# Interface mutations in a minibinder against a phage tail assembly protein

The target was a phage tail assembly protein from Burkholderiales, possibly a single domain of it.

Target sequence: MEPITHTLKHPVELKNKDGDVIETITELQLKRFKGADIRAIGNAKSKGEGEMMAVMISRSAGIPPSTFDQLDGEDVTEVGVLVAGFIGGALQIGVT

Starting binder: SEELEDAFFSMVERLFRAARRRGMSASRALQRLLFGYVYLVLFGDPEEAERAIEEVREELRRAGFLSDEEAERKLEELREELRRVVREARARAS

This is the structural model for those sequences.
Amino acid sequence: MEPITHTLKHPVELKNKDGDVIETITELQLKRFKGADIRAIGNAKSKGEGEMMAVMISRSAGIPPSTFDQLDGEDVTEVGVLVAGFIGGALQIGVT
Amino acid sequence: SEELEDAFFSMVERLFRAARRRGMSASRALQRLLFGYVYLVLFGDPEEAERAIEEVREELRRAGFLSDEEAERKLEELREELRRVVREARARAS
Repeated sequence: MEPITHTLKHPVELKNKDGDVIETITELQLKRFKGADIRAIGNAKSKGEGEMMAVMISRSAGIPPSTFDQLDGEDVTEVGVLVAGFIGGALQIGVT
Repeated sequence: SEELEDAFFSMVERLFRAARRRGMSASRALQRLLFGYVYLVLFGDPEEAERAIEEVREELRRAGFLSDEEAERKLEELREELRRVVREARARAS
């Protein structure tokens, strides 16, 4: 599947240490996951859903955690749903 | 399962459309649906997935967000598809 372009409802301003805006992010390019990304998402489970969301989105969008931390909650949820679609394919059934 | 994925993301699309029509956020319900899918597909945990579907139902009621009849019907379809897929997967593993 080709990458998905998602337009942020709340753009993110990236600033240098002097506080100057050096970039404004208005959209994310969301890529499918490789095995390493899936492993990272799985490893985040013990830290909670917030950490899983952060890993899923950061890995798909190719953004650092500091940029993820600045995303509006509405954009986080919408992007999270989109990238969750990249996990599909193999169904694992729990032993319980 | 293509049918189960279609059911989950059809419900996602319905929630997005309804939120836009009402000028409201559906974030809590969408997060529950999202993690229900993740728990099922990635972690193989159908009990957590079913619990997540029930939480979506509760969030819709609390928010007054959608027609209960439409949402209830679609959530029930999703739950039945989940159970069908789990049953089939367990039959193959035996």

All structures and effects on binding were computed, and none was tested experimentally.

## Binder helix 2 and its flanking helices

The first variant combined L34Q and F35H in binder helix 2, where L34 lay against target M53, G80 and V81, and F35 against target E49, M52 and M53. The predicted outcome was far looser binding than with the starting design, which remained the template for further mutation. No reliable pose emerged, probably because polar side chains suited this largely nonpolar surface poorly.

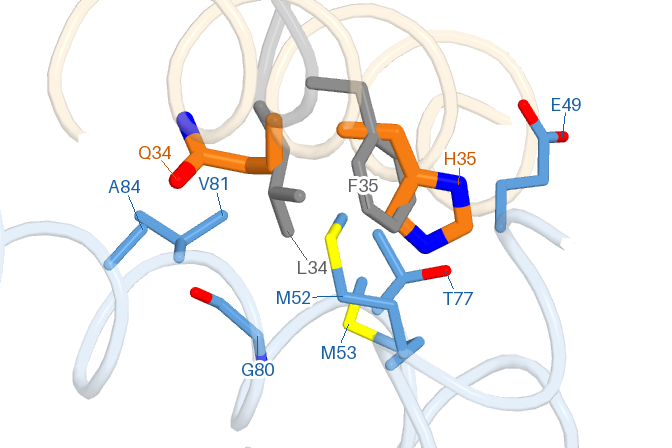
Binder L34Q and F35H near target E49, M52, M53, G80 and V81, with old side chains gray, new ones orange and target residues blue. Each close-up shows one of several predicted models, with close polar atoms joined by dashes; only those that persist from model to model count as bonds in the text.

L30I altered a helix 2 leucine that rested on target T77. With this mutation, the binder was expected to bind more tightly, and it became the template. I30 still touched T77, while binder F9, Q31 and Y39 gained contacts with target A84, M53 and K45, respectively, and binder Y37 left A84. Branching closer to the backbone may have subtly reseated the helix.

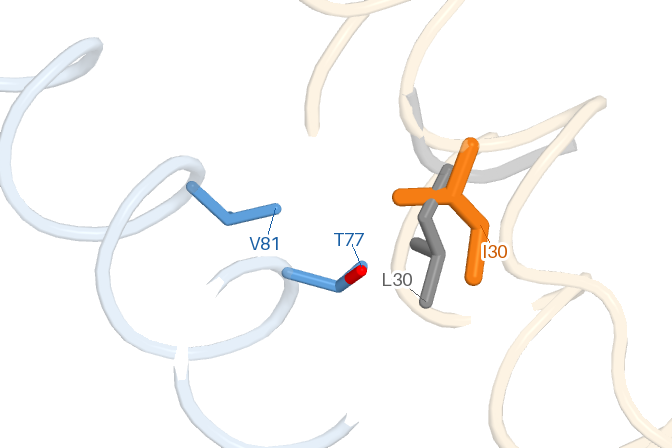
Binder L30I beside target T77 and V81.

A89L and A93W enlarged two alanines in binder helix 4, the first touching target I93 and the second grazing target V95. Modeling placed the pair far below the template. The binder could not be positioned with confidence, suggesting that at least one site lacked room for the added bulk.

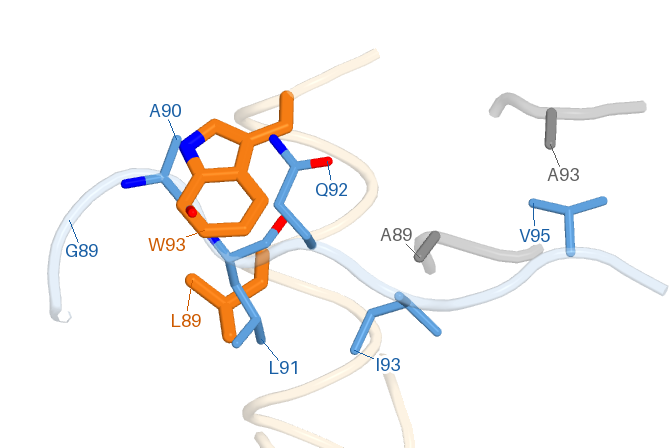
Binder A89L and A93W, overlaid on the earlier pose, near target L91, I93 and V95.

F9I and A89M changed a helix 1 ring lying on target V81 and A84, and the alanine beside target I93. Under these mutations, predicted affinity fell. Neither new residue kept a stable target contact. Isoleucine may have lacked the ring's reach, and methionine may have fitted the alanine site poorly.

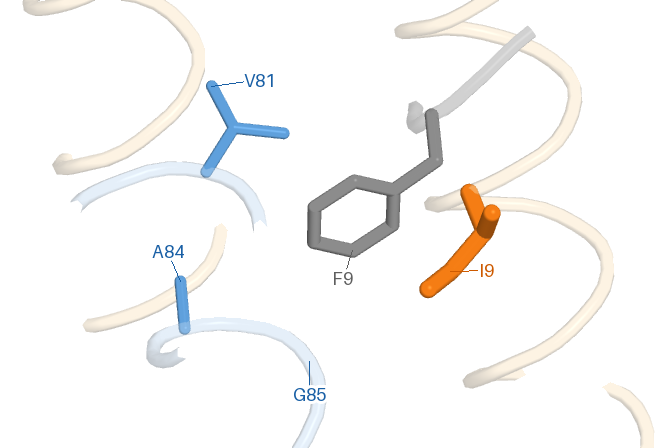
Binder F9I beside target V81, A84 and G85.

## The surface from target I38 to M53

L42A shortened a helix 2 leucine that met target I38, I41 and I87. This variant was predicted to leave the binder far less able to bind. No dependable complex was obtained. Alanine presumably could not fill the space among these isoleucines, marking L42 as a likely hydrophobic anchor.

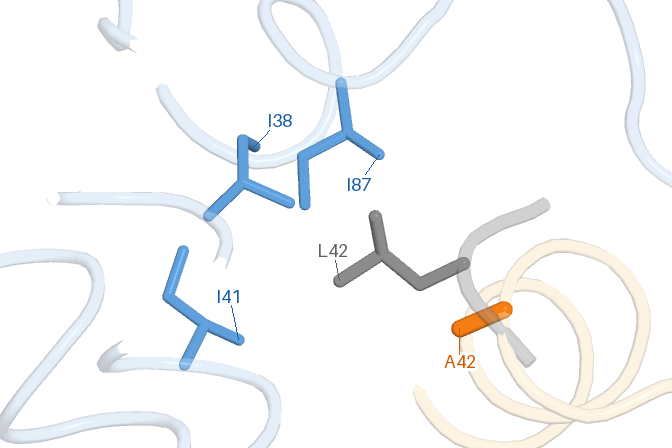
Binder L42A, overlaid on the earlier pose, among target I38, I41 and I87.

E5H was paired with F43E. Binder E5, in helix 1, only brushed target G85, G88 and G89, whereas F43, in helix 2, covered target G42, K45 and M52. With both included, the binder was expected to fall far short of the template. It had no well-defined pose, plausibly because a charged carboxylate could not replace a flat ring over glycine and methionine, even with a lysine nearby.

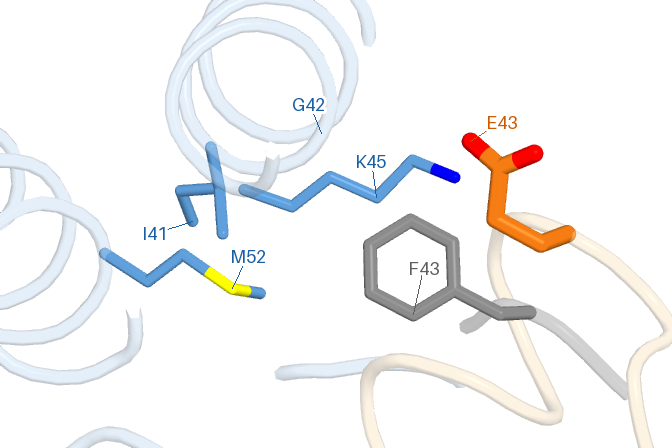
Binder F43E beside target I41, G42, K45 and M52.

R32K exchanged a helix 2 arginine that formed a salt bridge with target E49. The computed result was binding on par with the template, and the mutation was not adopted. Lysine kept the bridge, so either positive side chain appeared adequate.

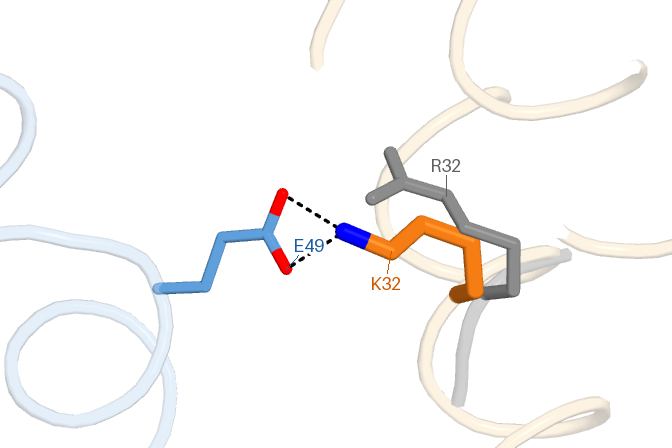
Binder R32K opposite target E49.

Y39N replaced a helix 2 tyrosine that lay across target K45, E49 and M52 and hydrogen-bonded to E49. With Y39N, the binder was expected to bind less tightly. Asparagine touched only K45, forming a hydrogen bond, and the pose shifted. Binder V38 and F43 gained contacts, but binder Q31 and F35 left target M53, and binder F16 left target V81. The new interactions apparently did not make up for the ring's broad coverage.

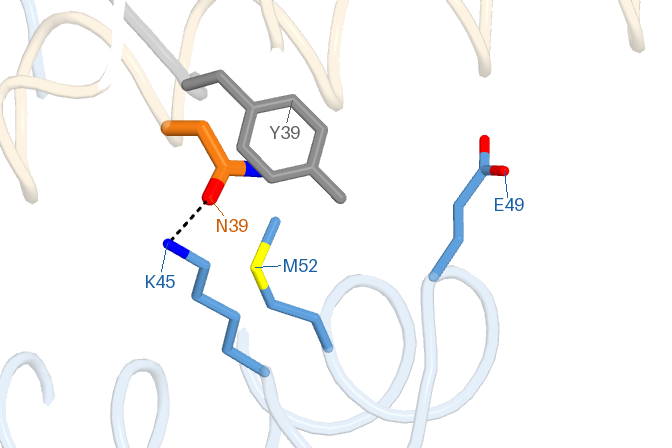
Binder Y39N beside target K45, E49 and M52.

F35Y added a hydroxyl to the ring facing target E49, M52 and M53, while A93L enlarged the alanine near target V95. Prediction put this variant far below the template. No credible binding mode was found. Burying a hydroxyl against methionines may have been costly, although A93L could also have contributed.

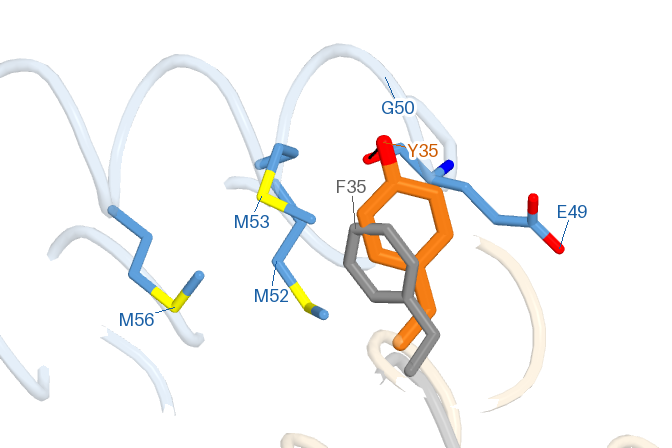
Binder F35Y near target E49, M52, M53 and M56.

## Aromatic contacts and the binder's ends

F16W enlarged a helix 1 ring resting on target E78 and V81, and F43E removed the ring over target G42, K45 and M52. Under this pair, modeled affinity dropped sharply. The pose was again unresolved. F43E was a plausible cause, being shared with an earlier variant that fared similarly, but it was never tested alone.

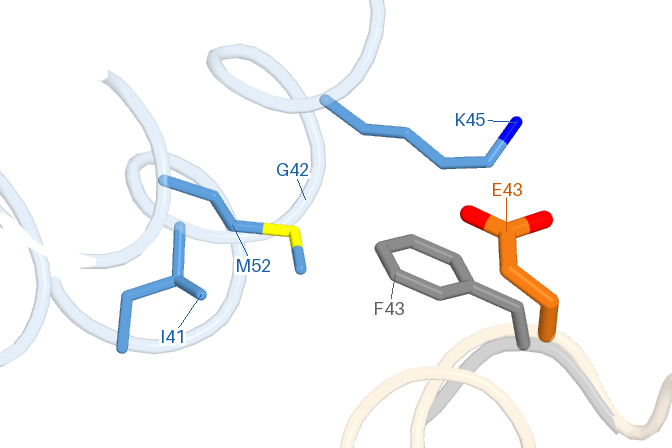
Binder F43E facing target I41, G42, K45 and M52.

S1G changed the binder's first residue, which skimmed target L91, and F43H changed the ring on target G42, K45 and M52. The variant was predicted to be much less able to bind. It yielded no trustworthy pose, which suggested that a smaller, more polar ring could not stand in for phenylalanine, though an effect of S1G was not excluded.

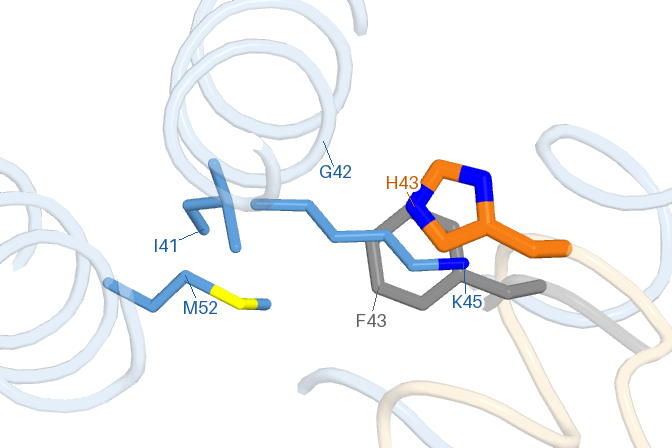
Binder F43H beside target I41, G42, K45 and M52.

V86L and A89I enlarged two helix 4 residues that both touched target I93. Carrying both, the binder was expected to underperform the template by a wide margin. Its placement was uncertain, and crowding around I93 was a possible reason, consistent with the other enlargements of binder A89.

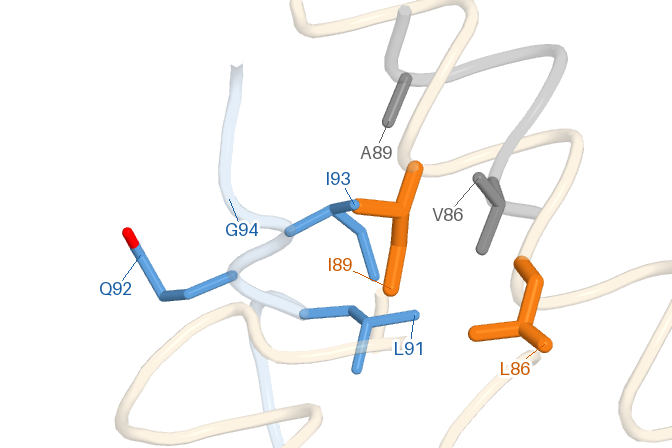
Binder V86L and A89I, overlaid on the earlier pose, near target L91, Q92, I93 and G94.

## The surface around target T77 and V81

S27D was combined with R32K in helix 2, where S27 grazed target T77 and R32 paired with target E49. The predicted outcome was tighter binding, and both mutations joined L30I in the template. D27 settled against T77, and K32 retained the salt bridge. Because R32K alone had been neutral, the gain probably came from the closer contact of D27, alone or in concert with K32.

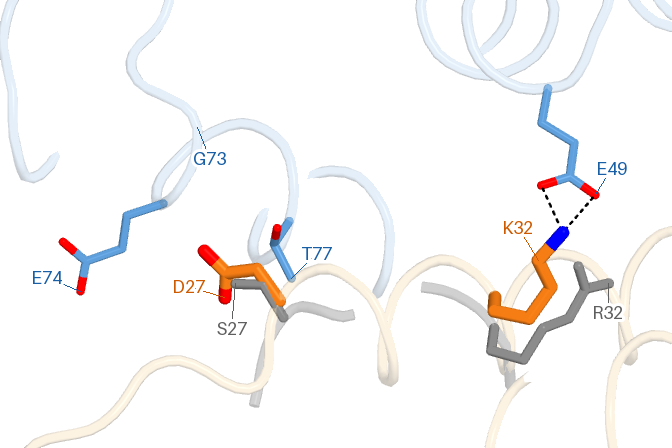
Binder S27D and R32K with target E49, G73, E74 and T77.

I30S and L34Y replaced the isoleucine on target T77 and the leucine on target G80 and V81. With these mutations, the binder was expected to bind far less tightly. No convincing complex formed in the model. Serine may have given up nonpolar contact, and tyrosine may have been too large to sit against the target helix.

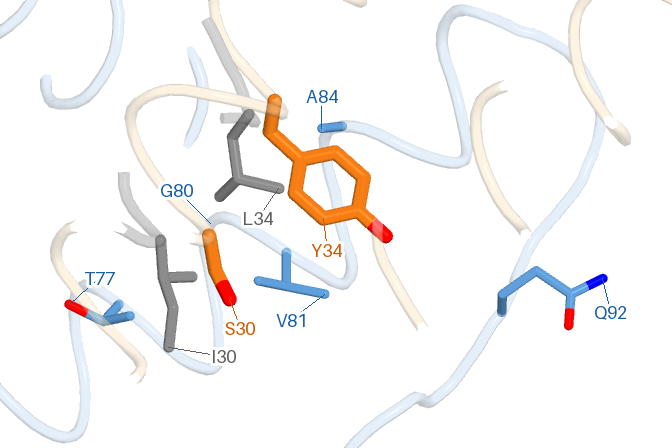
Binder I30S and L34Y near target T77, G80, V81 and A84.

F16L and F43L removed two rings, the first on target T77, E78 and V81 and the second on target G42, K45 and M52. Modeling ranked the variant below the template. L16 held no persistent contact and L43 only skimmed its site, although binder Y37 reached target I87 and binder E48 reached target K45. Hydrophobicity without the breadth of a ring seemed insufficient.

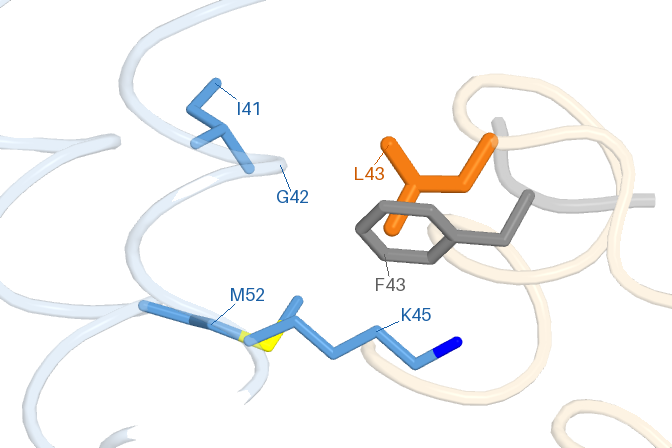
Binder F43L beside target I41, G42, K45 and M52.

E5R reversed the charge of a helix 1 residue that now brushed target Q92, and L34V shortened the leucine on target G80 and V81. Under these mutations, predicted affinity rose, and both were kept. R5 lay against target G85 and hydrogen-bonded to the backbone of G85 and I87, while V34 retained V81. Binder Y37 also bonded to the I87 backbone, and binder L40 and V85 met target L91. Arginine's long reach and hydrogen-bond donors may have secured this loop, and valine may have eased the fit, but their effects were not separated.

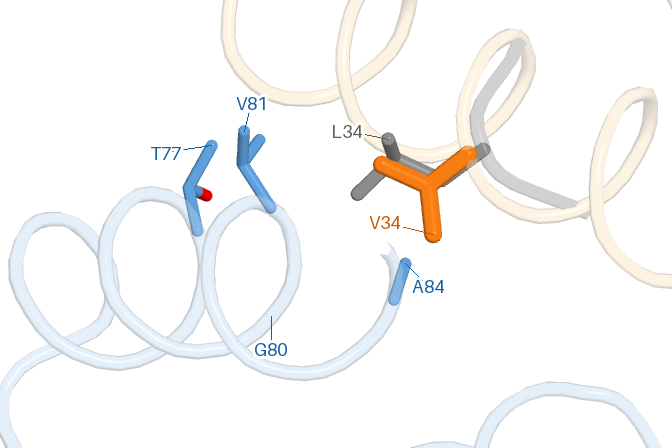
Binder L34V beside target T77, G80, V81 and A84.

## The whole interface

The best design carried E5R, S27D, L30I, R32K and L34V. It had a confidently modeled interface and was predicted to bind far better than the starting binder.

Final binder: SEELRDAFFSMVERLFRAARRRGMSADRAIQKLVFGYVYLVLFGDPEEAERAIEEVREELRRAGFLSDEEAERKLEELREELRRVVREARARAS

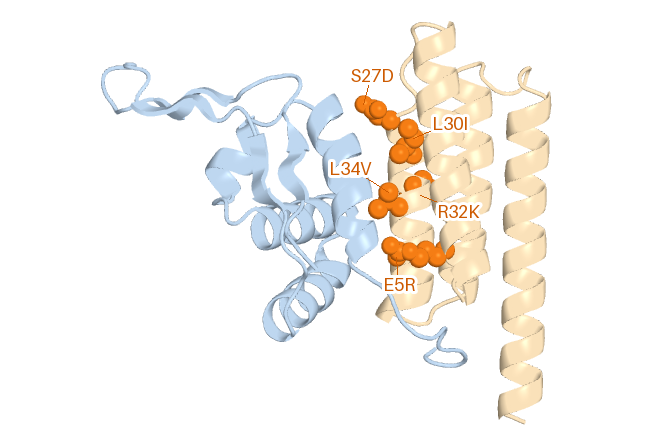
The final complex, with the target pale blue, the binder pale orange and side chains that differ from the start shown as orange spheres.

The predictions favored a largely hydrophobic face on binder helix 2. Single mutations supported leucine at 42 against target I38, I41 and I87, tyrosine at 39 across target K45, E49 and M52, and isoleucine at 30 on target T77. Paired mutations pointed, less directly, to phenylalanine at binder positions 9, 16, 35 and 43, and to a compact aliphatic residue at 34 against target V81.

Around this core, the models favored arginine at binder position 5 for the target backbone at G85 and I87, aspartate at 27 beside target T77, and lysine or arginine at 32 opposite target E49. They disfavored variants that truncated binder L42, made the core more polar, traded its rings for smaller side chains, or added bulk at binder positions 86, 89 and 93, where the original valine and alanines appeared best suited to the target's C-terminal stretch.